Client: What stands out about this site on UPF0235 protein GCM10007047_12770, from Cerasicoccus arenae?

Consultant: The methionine at the very start of the target chain. Its flexible, greasy side chain sits on a loop beside a patch of beta strands. Every structure and outcome here comes from a predictive model, with no binding measurements behind it.

Client: Here is the target: MALMIRIFASPKASRTEIAGWQEDTLKVRIAAPPVDGQANTELVKFLAKHLGLPKRAVTIVSGEGGRRKVIAVEEMSTTELMAKLPPR

And the starting design, a 93-residue minibinder: SYPAELARMKRLVEASGDPELIRLIQRIERAPMPPAMQRNVAKVFSRAAAKIEANGGRLTPAMIRAVRTIFRGILEGAAQYQRDAEERRRFHQ

A model of the two together, with the target as the first chain:
Amino acid sequence: MALMIRIFASPKASRTEIAGWQEDTLKVRIAAPPVDGQANTELVKFLAKHLGLPKRAVTIVSGEGGRRKVIAVEEMSTTELMAKLPPR
Amino acid sequence: SYPAELARMKRLVEASGDPELIRLIQRIERAPMPPAMQRNVAKVFSRAAAKIEANGGRLTPAMIRAVRTIFRGILEGAAQYQRDAEERRRFHQ
Repeated sequence: MALMIRIFASPKASRTEIAGWQEDTLKVRIAAPPVDGQANTELVKFLAKHLGLPKRAVTIVSGEGGRRKVIAVEEMSTTELMAKLPPR
Repeated sequence: SYPAELARMKRLVEASGDPELIRLIQRIERAPMPPAMQRNVAKVFSRAAAKIEANGGRLTPAMIRAVRTIFRGILEGAAQYQRDAEERRRFHQ
């Protein structure tokens, strides 16, 4: 079943990268403009690659039009997920 | 579709008898969501429902915890959408 992550996405960055945590929100810089879903596509692609998952395992549940997003991650345990993210 | 996947998930949750999951899915049912969010929630519901159905329609304690986390995440997303909509309305009125 899905694990749920809060993400704050900052588009128009020079490179796509995880920028750490702010409380319970994962900050991610996105190397794409926030137009026509480009930033969302880049976010999903980056997270899937970073976690070693297919793109279908990463779903933007809410916030498609905003920087604050809730993301569902499938096919991964909580332990595996937290091991691949920076420490809180 | 979202209405169909919501109804499917509701039936499984109601059959479980878990009062918190029942309360949470009722809140989800009433929550305003944009069409894009409804489509993505429907995908999450479909996958969760399929796992429960593969277990004979029974939620194990681990499944109850996982579904609760999913429902709370959806409600958090809906609440954020509502806050953003309220901010836009305030600045345009």

How do they meet?

Consultant: The binder's third and fourth helices gather around target Met1 and lie across the strands, reaching target Met4, Arg6 and the stretch from Thr59 to Ser62. This design is the first baseline, and any mutant that beats the baseline takes its place.

Client: What do the binder replacements Ala36Ser, Arg47Asp, Lys51Asn and Ile70Thr do together?

Consultant: The mutant is predicted to bind far more weakly, with no reliable placement on the target. In the baseline, Arg47 hydrogen-bonds to the backbone of target Arg56 and lies against target Glu74, which an aspartate might repel. Lys51 covers target Met1 and Ile70 meets target Ala2 and Met4, so smaller polar residues probably give up nonpolar contact. Ala36 only grazes target Glu64. No single replacement can be blamed.

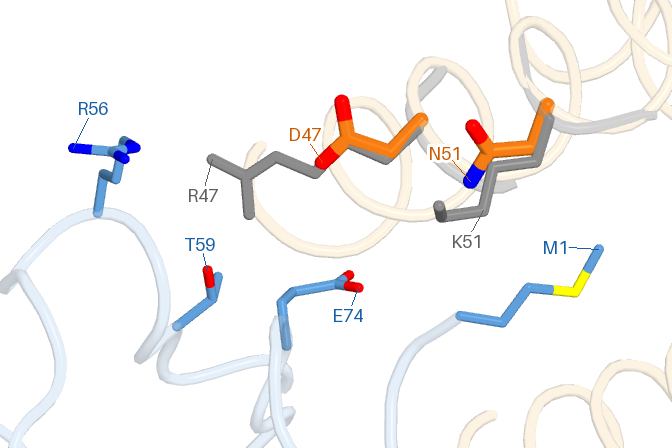
Arg47Asp and Lys51Asn overlaid on the baseline pose near target Met1, Arg56 and Glu74, with old side chains gray, new ones orange and target residues blue. Only one of the repeated predictions is pictured each time, with dashes for its possible hydrogen bonds; the description keeps to bonds found in a majority of the models.

Client: And Met37Leu alone, in the third helix?

Consultant: The modelled interface deteriorates sharply, and the binder's position becomes uncertain. Met37 rests against target Ser62. Leucine is also hydrophobic, but shorter and branched, so it may fit where methionine does only poorly. That contact hardly explains so large an effect, though.

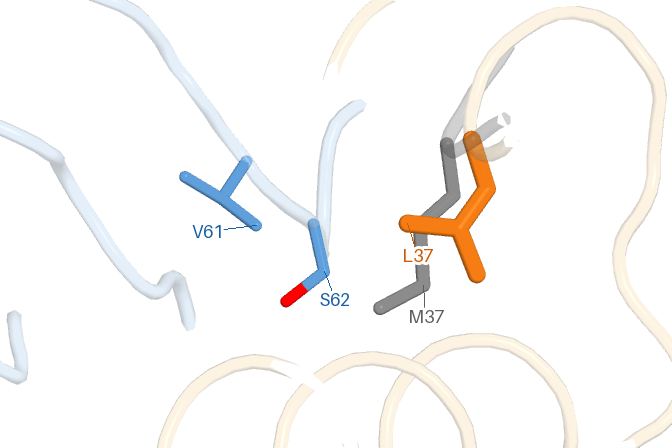
Met37Leu beside target Val61 and Ser62.

Client: What about Gly73Met, in the fourth helix?

Consultant: It is predicted to strengthen binding, and becomes the baseline. Glycine only skims target Met4 and Val70, whereas methionine settles against both and reaches Arg6 too. It probably fills vacant space over the strands, and it also suits a helix better than glycine does.

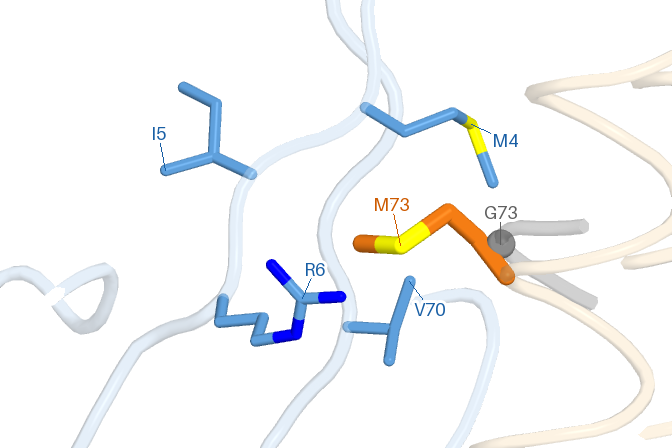
Gly73Met with target Met4, Arg6 and Val70.

Client: Suppose we combine Val41Leu, Met63Trp, Met73Trp and Glu76Arg.

Consultant: That is computed to be highly unfavorable, leaving no dependable model of the complex. Glu76 forms a salt bridge with target Arg6, and arginine would set like charges together. The tryptophans might crowd target Met1 at binder position 63, and target Met4, Arg6 and Val70 at position 73. Leucine also adds bulk where Val41 brushes target Val61. Any of these could contribute.

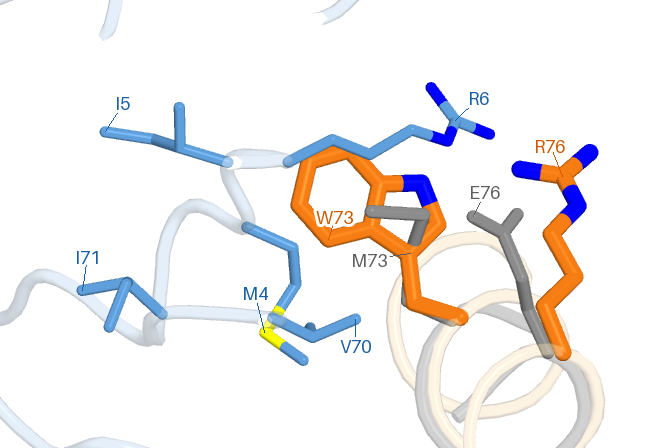
Met73Trp and Glu76Arg overlaid on the baseline pose near target Met4, Arg6 and Val70.

Client: How does Arg65Pro fare?

Consultant: Predicted binding is essentially unchanged, so the baseline stays. Neither residue keeps steady contact with the target. Proline often disrupts a helix, but this spot in the fourth appears to tolerate it.

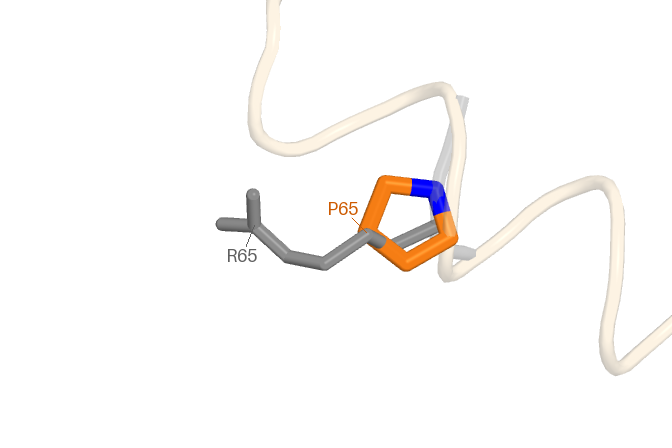
Arg65Pro, with no target residue close enough to draw.

Client: And Thr69Glu, a turn further along?

Consultant: The modelled interface holds steady, and the replacement is not kept. Threonine and glutamate both just brush target Met4, which offers the new charge no partner.

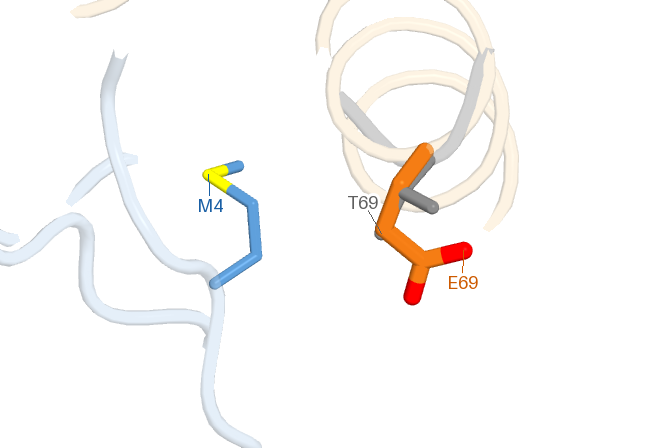
Thr69Glu near target Met4.

Client: What about Lys10Arg, Arg65Pro, Arg68Ile and Tyr81Asp together?

Consultant: This mutant is predicted to bind more tightly, and all four replacements enter the baseline. Tyr81 has no lasting target contact, but Asp81 meets target Ser62 and hydrogen-bonds to the backbone of Gly63. A carboxylate is well suited to an exposed backbone NH in a loop. Binder Met37 also gains contact with target Val61. Binder positions 10, 65 and 68 make no steady target contact before or after, so Asp81 is the likeliest contributor, although nothing isolates it.

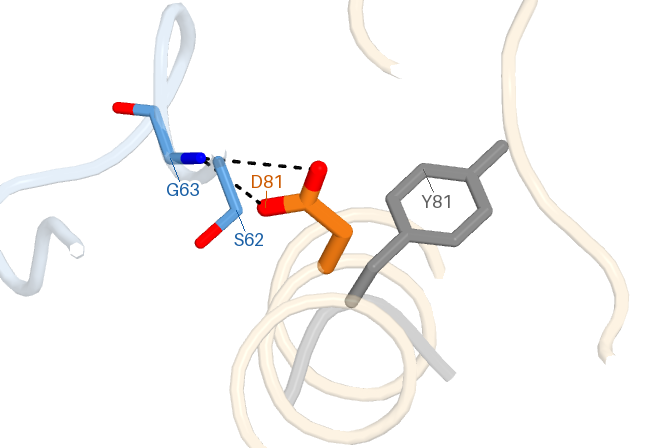
Tyr81Asp with target Ser62 and Gly63.

Client: What does Met63Leu do?

Consultant: It is computed to be about neutral, and is left behind. Leucine lies against target Met1 as methionine does, and binder Ile70 now touches Met1 too. Either hydrophobic side chain seems adequate here.

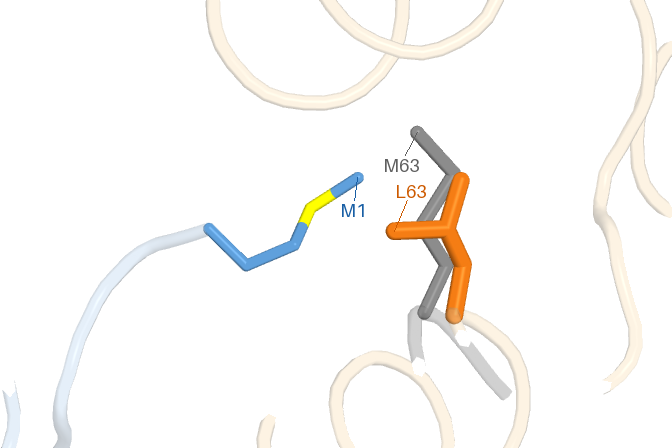
Met63Leu beside target Met1.

Client: And Ile70Gln?

Consultant: It is predicted to weaken binding. Isoleucine sits against target Ala2 and Met4, while glutamine meets Met1 and Met4 and hydrogen-bonds to the Ala2 backbone. Elsewhere, binder Arg47 gains a salt bridge with target Glu74, and binder Met73 and Ile74 reach target Ile5 and Met4, respectively. But binder Lys51, Ile52 and Met63 all lose target Met1. The gains apparently cannot repay the loss of that nonpolar enclosure.

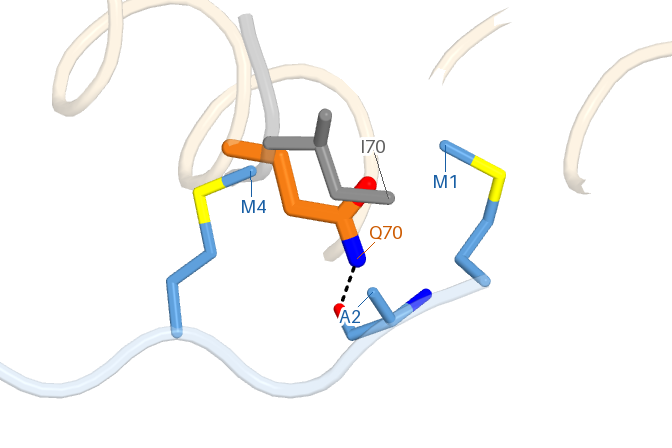
Ile70Gln with target Met1, Ala2 and Met4.

Client: What if we shorten an acid, with Glu76Asp?

Consultant: The prediction hardly moves, and glutamate stays. Aspartate keeps the salt bridge to target Arg6 but loses the snug contact alongside it, while binder Met73 picks up target Ile5. Charge seems to matter more than length.

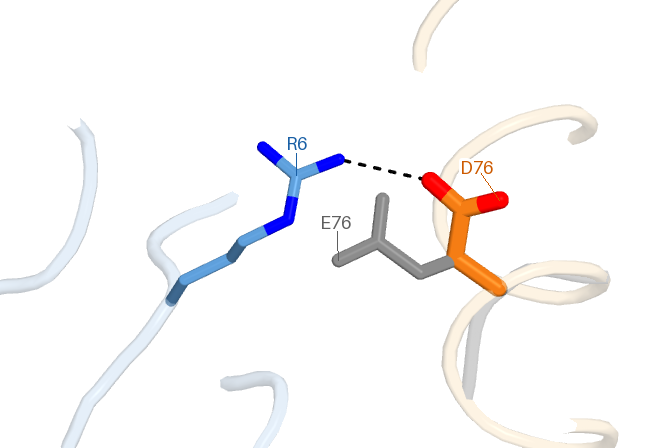
Glu76Asp beside target Arg6.

Client: How about Asn40Ala, in the third helix?

Consultant: Binding is predicted to stay much the same. Asn40 lies against target Thr59, Ile60 and Val61, with hydrogen bonds to the Ile60 backbone and to Glu64. Alanine retains only the Val61 contact. Perhaps those bonds do little more than replace bonds to water.

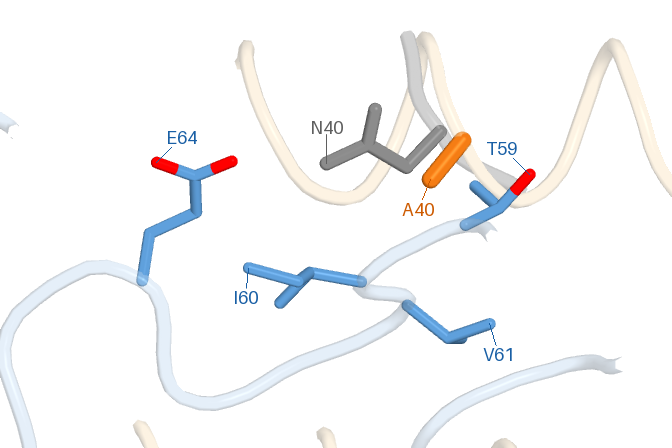
Asn40Ala with target Thr59, Ile60, Val61 and Glu64.

Client: And Asn40Lys?

Consultant: The modelled interface neither improves nor deteriorates appreciably, so asparagine remains. Lysine touches target Thr59 and Val61 and forms a salt bridge with Glu64, but gives up the Ile60 backbone bond. A charge pair with a loop residue may earn little in water.

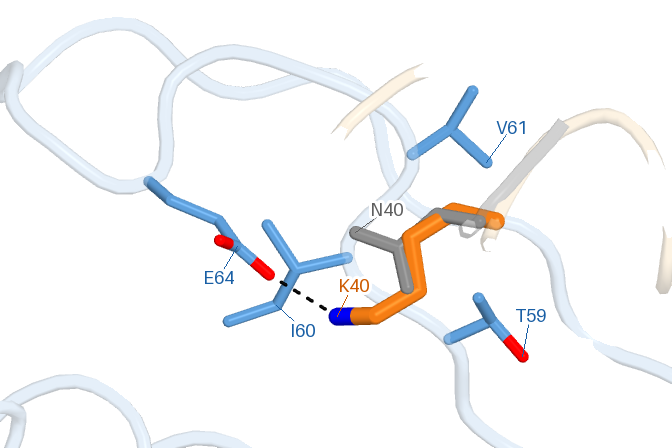
Asn40Lys with target Thr59, Ile60, Val61 and Glu64.

Client: What comes of Ala36Gly, Asn40Leu, Met63Leu and Ala66Leu?

Consultant: Much weaker binding is predicted, with no clear docking arrangement. Met63Leu is neutral alone, which casts suspicion on the others or the combination. Ala66 adjoins target Met1, where leucine could be too large. Leu40 cannot make asparagine's hydrogen bonds, but neither can alanine, so branched bulk is the more plausible problem. Glycine at 36, near target Glu64, may loosen the third helix.

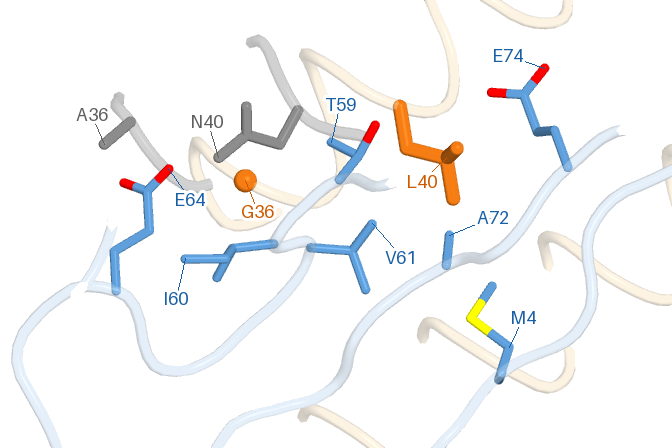
Asn40Leu and Ala36Gly near target Thr59, Ile60, Val61 and Glu64.

Client: And Met37Tyr, Met73Trp, Gln80Ser and Arg88Leu?

Consultant: The set is computed to be strongly unfavorable, and no trustworthy complex emerges. Rigid rings replace flexible methionines against target Val61 and Ser62, and over target Met4, Arg6 and Val70. Serine may fall short of target Arg68, which Gln80 touches, and leucine cannot reproduce Arg88's hydrogen bond to the target Gly65 backbone. Trp73 again appears in a poor mutant, but again not alone.

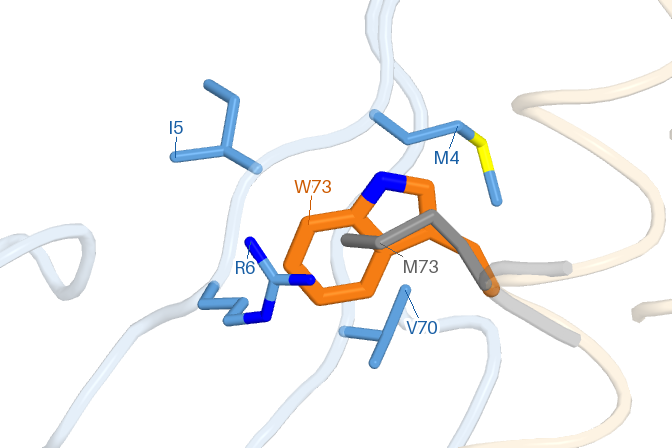
Met73Trp overlaid on the baseline pose near target Met4, Arg6 and Val70.

Client: What about Ala36Ser, Pro65Arg, Met73Gly and Asp81Glu?

Consultant: Together they leave predicted binding about level, and none is adopted. Gly73 once more only skims target Met4 and Val70. Glu81 preserves the contact with target Ser62 and the bond to the Gly63 backbone, Ser36 grazes target Glu64 as alanine does, and Arg65 has no steady partner. Binder Ile70 gains target Met1, which might compensate, but the contacts don't really explain why losing Met73 costs so little. Its benefit may depend on context.

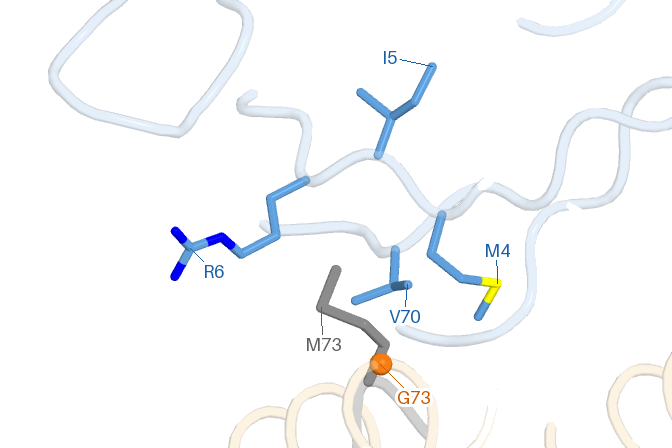
Met73Gly with target Met4, Arg6 and Val70.

Client: And Met73Tyr?

Consultant: It is predicted to bind about as tightly as the baseline. Tyrosine covers target Met4, Arg6 and Val70 as methionine does, and adds a hydrogen bond to Arg6 without evident benefit. An aromatic ring can therefore fit here in the model.

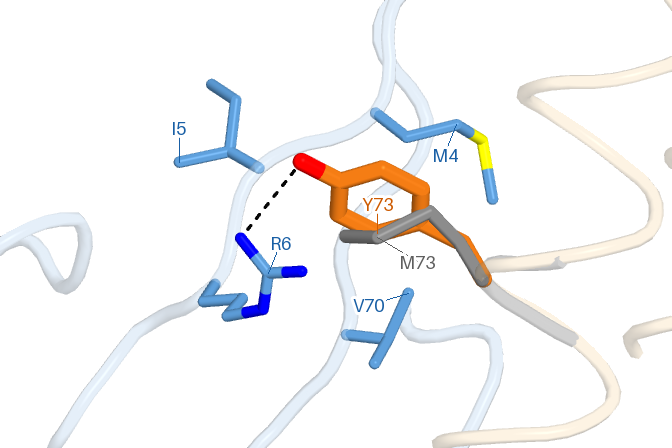
Met73Tyr with target Met4, Arg6 and Val70.

Client: Which design comes out best overall?

Consultant: The one carrying Gly73Met plus Lys10Arg, Arg65Pro, Arg68Ile and Tyr81Asp. It is predicted to bind far more tightly than the start, with a confidently modelled interface.

Its sequence is: SYPAELARMRRLVEASGDPELIRLIQRIERAPMPPAMQRNVAKVFSRAAAKIEANGGRLTPAMIPAVITIFRMILEGAAQDQRDAEERRRFHQ

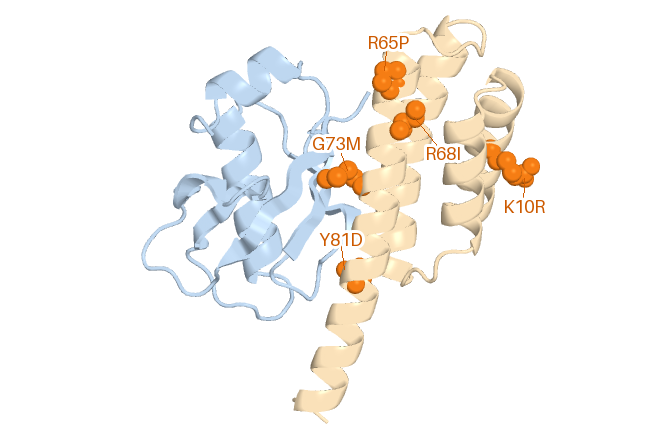
The final complex, with the target pale blue, the binder pale orange and side chains that differ from the start as orange spheres.

Client: So what does this target want from a binder?

Consultant: The predictions favor a largely nonpolar enclosure for target Met1, built from binder Ala48, Lys51, Ile52, Ala66, Val67 and methionine or leucine at 63. Next to it they favor hydrophobic Ile70 against target Ala2 and Met4, and methionine or tyrosine at 73 over target Met4, Arg6 and Val70. Flexible Met37 is preferred against target Val61 and Ser62.

Around these, the better models have an acid at binder position 76 for target Arg6 and another at 81 for the target Gly63 backbone. Binder Arg47, Gln80 and Arg88 also make contacts, though their individual worth is untested. Position 40 accepts asparagine, alanine or lysine.

The predictions argue most directly against leucine at 37 and glutamine at 70. Less certainly, because the evidence comes from combined replacements, they discourage reversing the charge at 47 or 76, adding bulk around target Met1, and tryptophan at 73. Above all, they favor keeping target Met1 enclosed over trading that cover for extra polar bonds.